# Designing a minibinder against a CARDB domain

The binder covers a patch of β-strands and adjoining loops on a CARDB domain-containing protein from a Verrucomicrobiota bacterium. This surface mixes small polar side chains, exposed hydrophobic ones and positive charges.

Target sequence: MKTHKRSFIFAFALLCPLLAPAKTPKPLGPAPDLVIEKTTQTSSTFWVVKVKNAGNGDSAATTLKMVATPGGSYTCPVAAIKAGGTAEVPCRMPFKAREGMRCEFIVNPDKSITETSYANNRTVSSTNPKFN

Starting binder, 93 residues: METNEEMIEEFRELFARARRRASKKNKKKADKVIKKAEKIVKKIKDDPAALDSMLTLLDAALAGVPVATVQVPAFPGQDEAKALFTELGALVN

The predicted pose of the binder on its target:
Amino acid sequence: MKTHKRSFIFAFALLCPLLAPAKTPKPLGPAPDLVIEKTTQTSSTFWVVKVKNAGNGDSAATTLKMVATPGGSYTCPVAAIKAGGTAEVPCRMPFKAREGMRCEFIVNPDKSITETSYANNRTVSSTNPKFN
Amino acid sequence: METNEEMIEEFRELFARARRRASKKNKKKADKVIKKAEKIVKKIKDDPAALDSMLTLLDAALAGVPVATVQVPAFPGQDEAKALFTELGALVN
Repeated sequence: MKTHKRSFIFAFALLCPLLAPAKTPKPLGPAPDLVIEKTTQTSSTFWVVKVKNAGNGDSAATTLKMVATPGGSYTCPVAAIKAGGTAEVPCRMPFKAREGMRCEFIVNPDKSITETSYANNRTVSSTNPKFN
Repeated sequence: METNEEMIEEFRELFARARRRASKKNKKKADKVIKKAEKIVKKIKDDPAALDSMLTLLDAALAGVPVATVQVPAFPGQDEAKALFTELGALVN
């Protein structure tokens, strides 16, 4: 009796999901969409990364991950960005750029902010030879 | 990983760039701002986290990023450094 009753109730619950969210579901209301628009190296150790919120909801503060190859992984704070706004994210690495180095940038890398899309949250840039 | 000495040399390189970039009318004022900032660098010369934070503020200023918006770990003299680098950015950008 217990198993049949619970199976019936459980099956009814399963038959009533509208668009049941999966893991990391799409937001149901206004949400941010953080996009890396541009990376600019301004010194041998320093980048400014332009991040746009292309979504219809405000973004809370998050982080930008910079992975230098060779070199290592570093994080830089990203302030809250209103819907449609941009931020210029300063990001410093503790060593000088050199020939052949690549820097990968990932905004909201831990997905602590739920976004409408994660498609454009990553880019890879080569270092500017002017600063080698 | 940069040493403290390498970071101090980077300050010198960035300050030299700032002096060169300042217009003729602003060079004396830029030099005065840089000298005040160098006093802070001397006070934190043995603190690699403070040096890294202050370099981040200086690089941001020279890149035209509003220094007040830059988030870095706290260090001794940070409020003064932010004020000096805000002024320096205005003199050289």

All structures and outcomes here come from computational prediction, not measurement. Each design mutates the template, meaning the best binder so far, and is compared with it.

## 1. L55K

The L55K change seems to hurt predicted binding badly. In helix 3, L55 rests against the target's R92, and with lysine the model cannot place the binder reliably. A positive charge beside arginine may be unwelcome, as may losing leucine's shape.

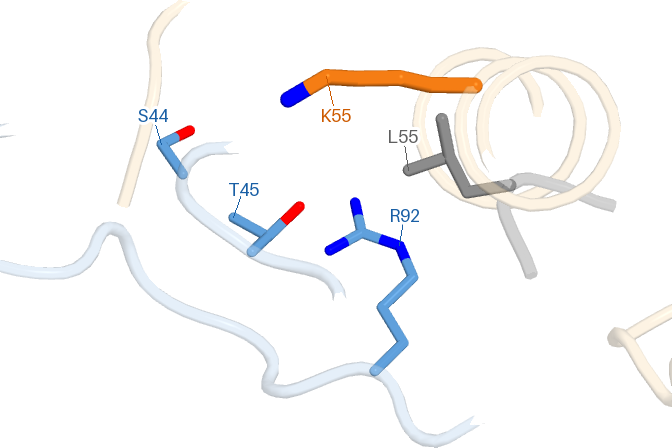
L55K near target S44, T45 and R92, with the old side chain gray, the new one orange and target residues blue. Here and below, any dashes link polar atoms that lie close in one sampled model; the text follows the consensus of the predictions, so the two can differ.

## 2. D59T

Here D59T is examined, and predicted binding is greatly diminished. D59, in helix 3, hydrogen-bonds to target S43, lies against F46 and forms a salt bridge with R92. Threonine leaves the docking uncertain, plausibly because it lacks the carboxylate behind those polar contacts.

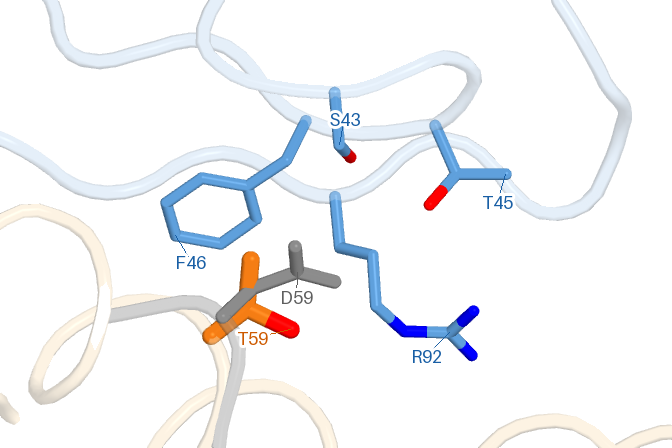
D59T with target S43, T45, F46 and R92.

## 3. E2Q+F15Y

With E2Q+F15Y, the binder is likely much tighter, and it becomes the template. In the N-terminal loop, Q2 trades a salt bridge with target R92 for a hydrogen bond, keeping its backbone bond to P94 and its packing against P94 and F95. Position 15, in helix 1, makes no lasting target contact as either residue. The contacts do not explain the gain, and neither mutation can be credited alone.

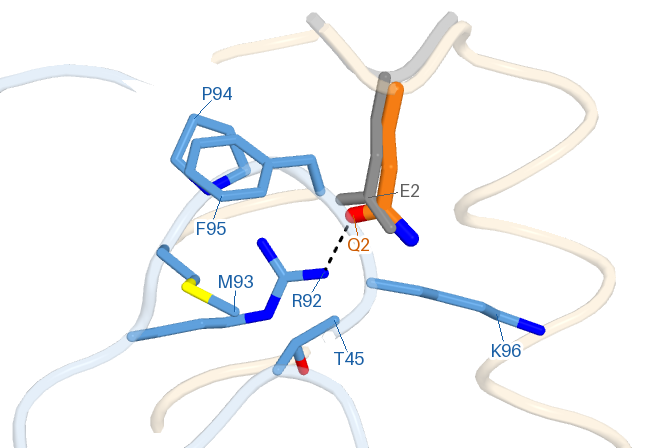
E2Q with target R92, P94 and F95.

## 4. E13R

E13R sharply weakens predicted affinity. The salt bridge from helix 1 to target K96 gives way to two positive charges side by side, which probably repel. The binder's Q2 also loses touch with target F95.

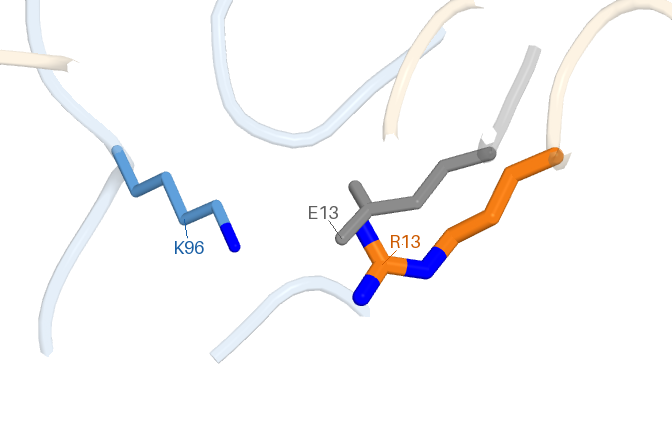
E13R with target K96.

## 5. L55F

Per the model, binding after L55F moves steeply downward. Leucine's packing against target R92 gives way to an unreliable placement of the binder. Since both lysine and a hydrophobic ring fare poorly, this position probably depends on leucine's size and shape.

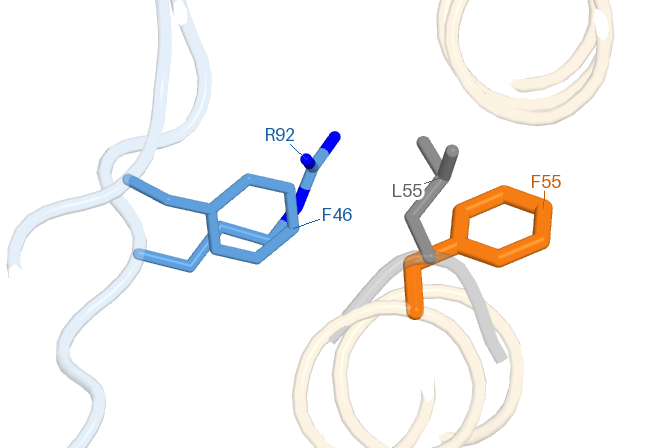
L55F with target F46 and R92.

## 6. Q2M+E10D

The Q2M+E10D variant is predicted to be a far weaker binder. M2 keeps the backbone bond and packing but cannot hydrogen-bond to target R92. In helix 1, E10 hydrogen-bonds to and nestles against target T45 while pairing with R92; the shorter D10 pairs with K96 instead. Either loss could be responsible.

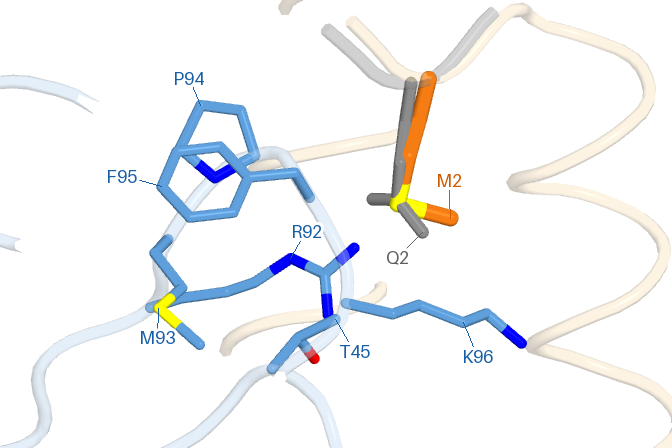
Q2M with target T45, R92, P94, F95 and K96.

## 7. A60S

The A60S change seems to help predicted binding, and it joins the template. Both alanine and serine at this helix 3 position only graze target F46 and P90, so the contacts leave the gain unexplained.

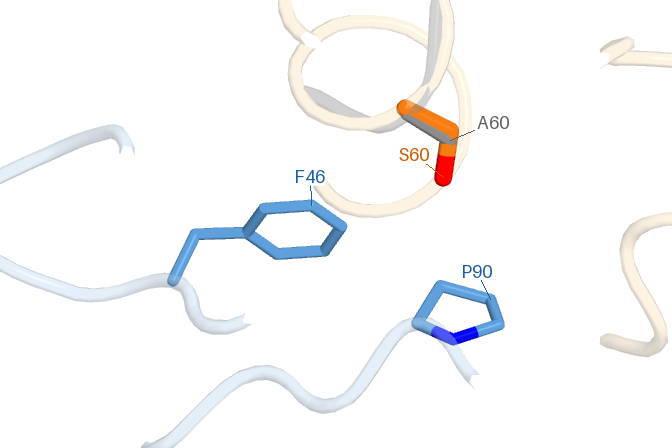
A60S with target F46 and P90.

## 8. Q2M+R17Y

Here Q2M+R17Y is examined, and modelled binding is much diminished. M2 again lacks the hydrogen bond to target R92, and Y17, in helix 1, drops arginine's bond to the target T42 backbone. The unmutated E10 also leaves target T45 and R92 for K96. Both Q2M designs show this shift at position 10, hinting that Q2 helps organize the site, though neither isolates it.

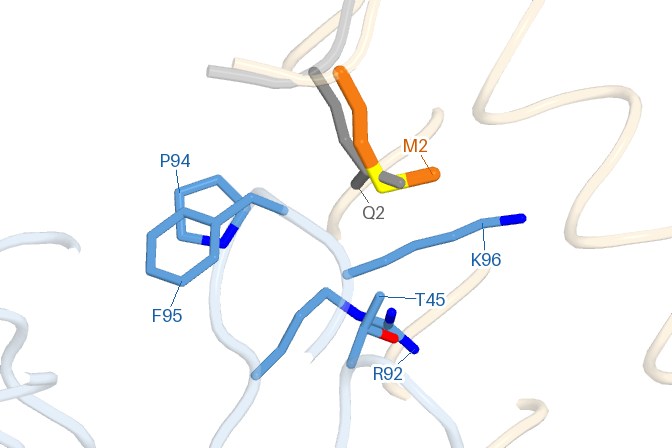
Q2M with target T45, R92, P94, F95 and K96.

## 9. A63W

With A63W, the binder is likely far looser. Alanine in helix 3 sits against target T42, while tryptophan also reaches T40 and V48. The binder's T56 gains contact with target P90, but D59 loses its hydrogen bond to target S43. The bulky ring may displace the helix, so more contact need not mean a better fit.

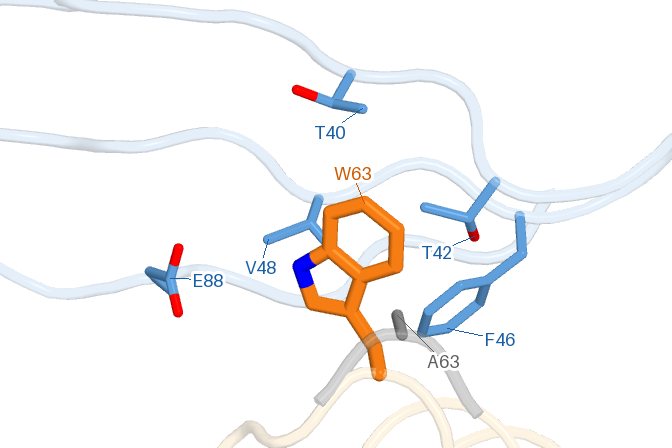
A63W with target T40, T42 and V48.

## 10. M7Q

M7Q greatly weakens predicted affinity. M7 only brushes target R92, and glutamine makes no persistent contact. That small difference hardly explains the drop; methionine may also support the binder's own fold.

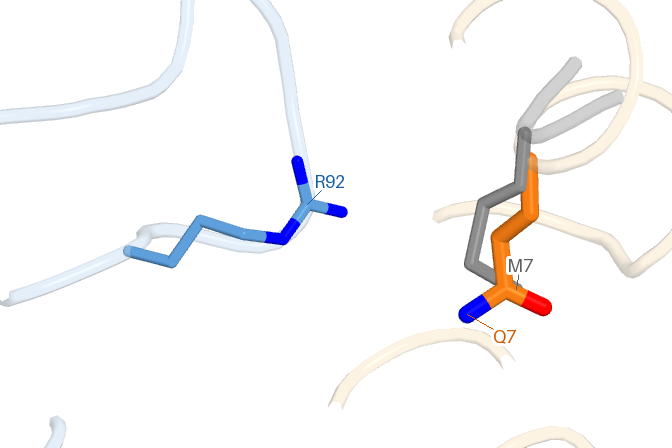
M7Q with target R92.

## 11. R17L

Per the model, binding after R17L moves neither up nor down appreciably, so the template keeps R17. Leucine gives up the hydrogen bond to the target T42 backbone and adds nothing, suggesting that this bond is dispensable.

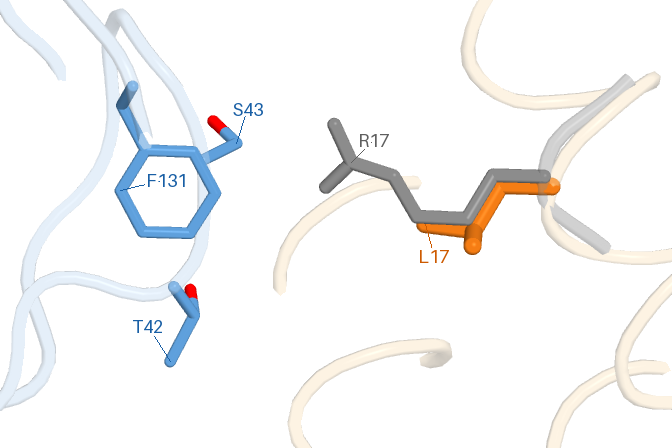
R17L with target T42, S43 and F131.

## 12. E10S

The E10S variant is a much weaker binder in the prediction. Serine loses glutamate's hold on both target T45 and R92, probably because it is short and uncharged. This mutation stands alone, so it shows directly that position 10 matters.

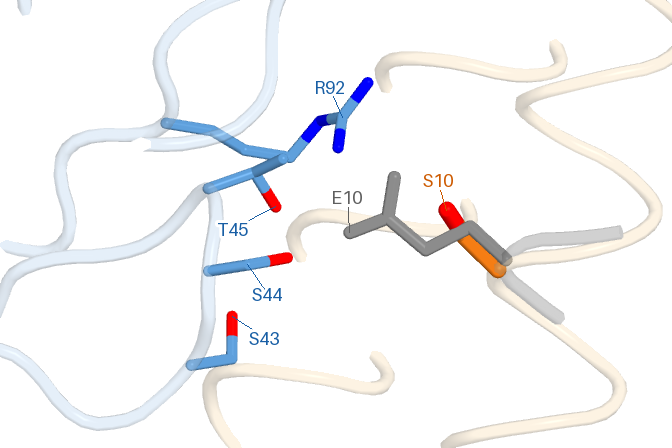
E10S with target T45 and R92.

## 13. Q2E+M7K

The Q2E+M7K change seems to hurt predicted binding. E2 restores the original salt bridge with target R92, while K7 loses methionine's light touch on it. M7Q makes position 7 a plausible culprit, but the two effects cannot be separated.

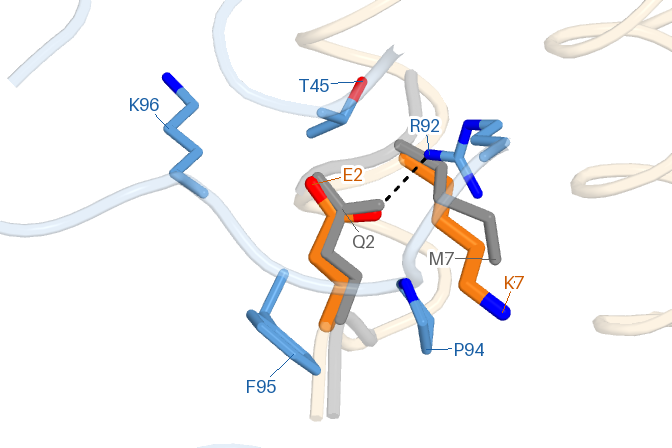
Q2E and M7K with target T45, R92, P94 and F95.

## 14. E10H

Here E10H is examined, and expected binding is strongly diminished. Histidine keeps a hydrogen bond to target T45 but loses the packing there and the salt bridge with R92. Together with E10S and the E10D pair, this suggests a need for both glutamate's charge and its reach.

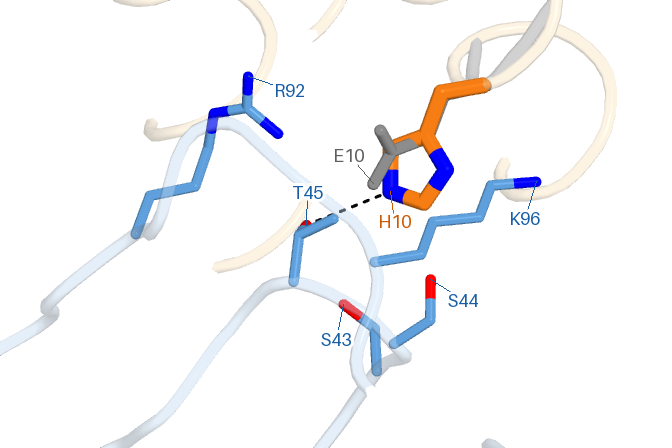
E10H with target T45, R92 and K96.

## 15. E13D

With E13D, binding is likely on par with the template, which retains E13. The shorter aspartate only skims target K96 and forms no salt bridge. Read beside E13R, this suggests that avoiding a positive charge matters more than making the bridge.

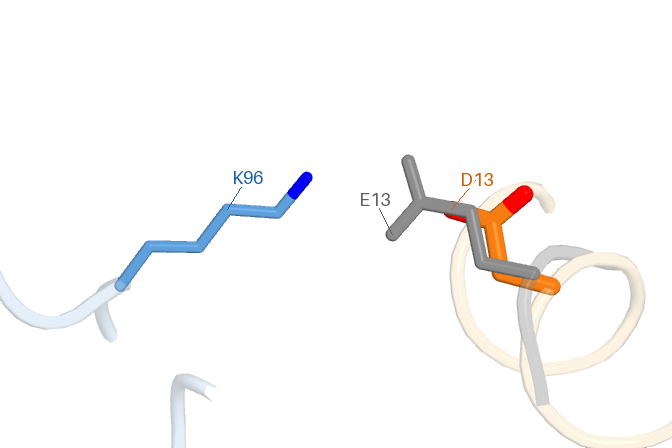
E13D with target K96.

## 16. T56I

T56I improves predicted affinity and is carried forward. Threonine in helix 3 scarcely meets target F46 and R92, whereas isoleucine packs against both. It keeps threonine's β-branched shape but replaces the hydroxyl with a larger nonpolar group, which probably suits the aromatic ring and arginine's hydrocarbon stem.

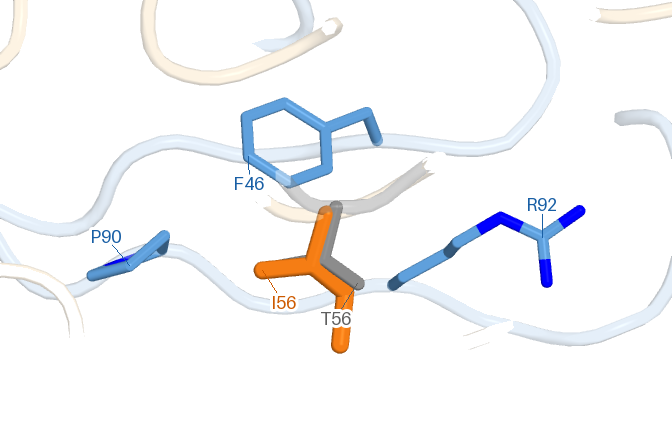
T56I with target F46, P90 and R92.

## 17. M1W+R17Q

Per the model, binding after M1W+R17Q moves downward. At the N-terminus, W1 keeps methionine's contact with target P94 and adds Y74, while Q17 loses the bond to the target T42 backbone. R17L lost that bond without evident cost, which casts some suspicion on tryptophan, but the contacts do not settle it.

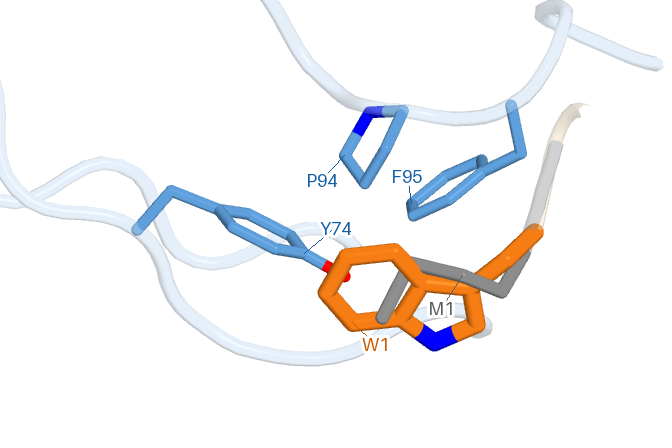
M1W with target Y74, P94 and F95.

## 18. D52W+D59W

The D52W+D59W variant is predicted to be by far the weaker binder. In the template's helix 3, D52 pairs with target R92, and D59 contacts target S43 and F46. With both tryptophans, no dependable binding arrangement emerges. Lost carboxylates and added bulk could each contribute.

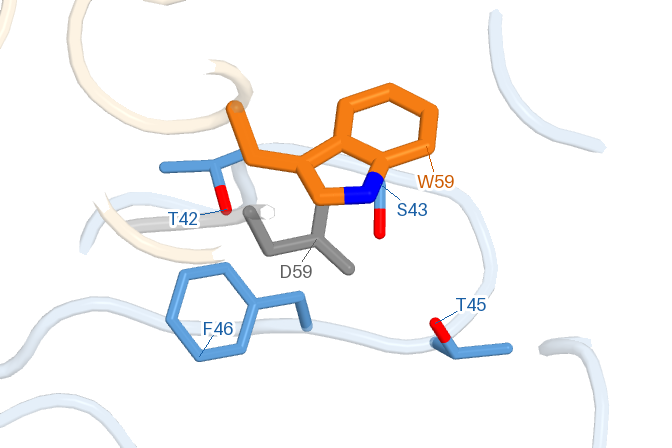
D59W with target T42, S43, T45 and F46.

## What this target wants from a binder

The best design is number 16, which carries E2Q+F15Y+T56I+A60S. It is predicted to bind far better than the starting binder, and its interface is modelled with confidence.

Final sequence: MQTNEEMIEEFRELYARARRRASKKNKKKADKVIKKAEKIVKKIKDDPAALDSMLILLDSALAGVPVATVQVPAFPGQDEAKALFTELGALVN

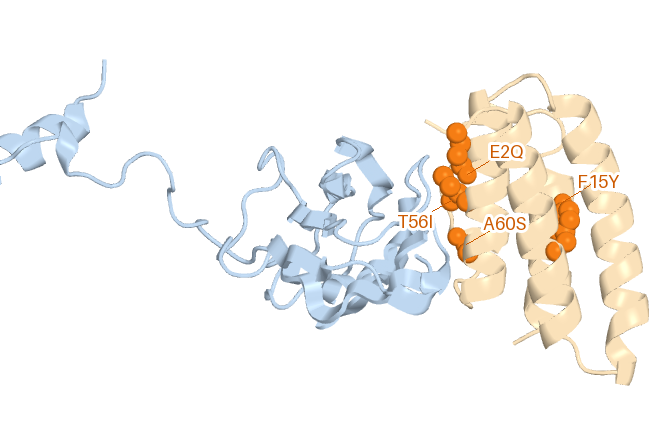
The final complex, with the target pale blue, the binder pale orange and side chains that differ from the start as orange spheres.

The predictions favor surrounding target R92 with both polar and nonpolar partners. The binder's E10 supplies a long acidic side chain that also engages target T45. D52 adds a salt bridge and Q2 a hydrogen bond, while L55 and I56 provide aliphatic packing, with I56 also covering target F46.

Elsewhere on the binder, the predictions favor aspartate at 59 for target S43, a small residue at 63 against target T42, an acidic one at 13 near target K96, and methionine at 7. S60 and the Q2/Y15 pair are favored for reasons the contacts do not reveal. Position 17 tolerates leucine. The loop residues V65, V70 and Q71 rest against target V48, P90 and P77, respectively, but remain untested.

The predictions argue against positive charge at binder positions 13 and 55, large rings at 55 and 63, and shortening or neutralizing E10. Added bulk is favored at 56, where a modest increase turns a glancing touch into packing.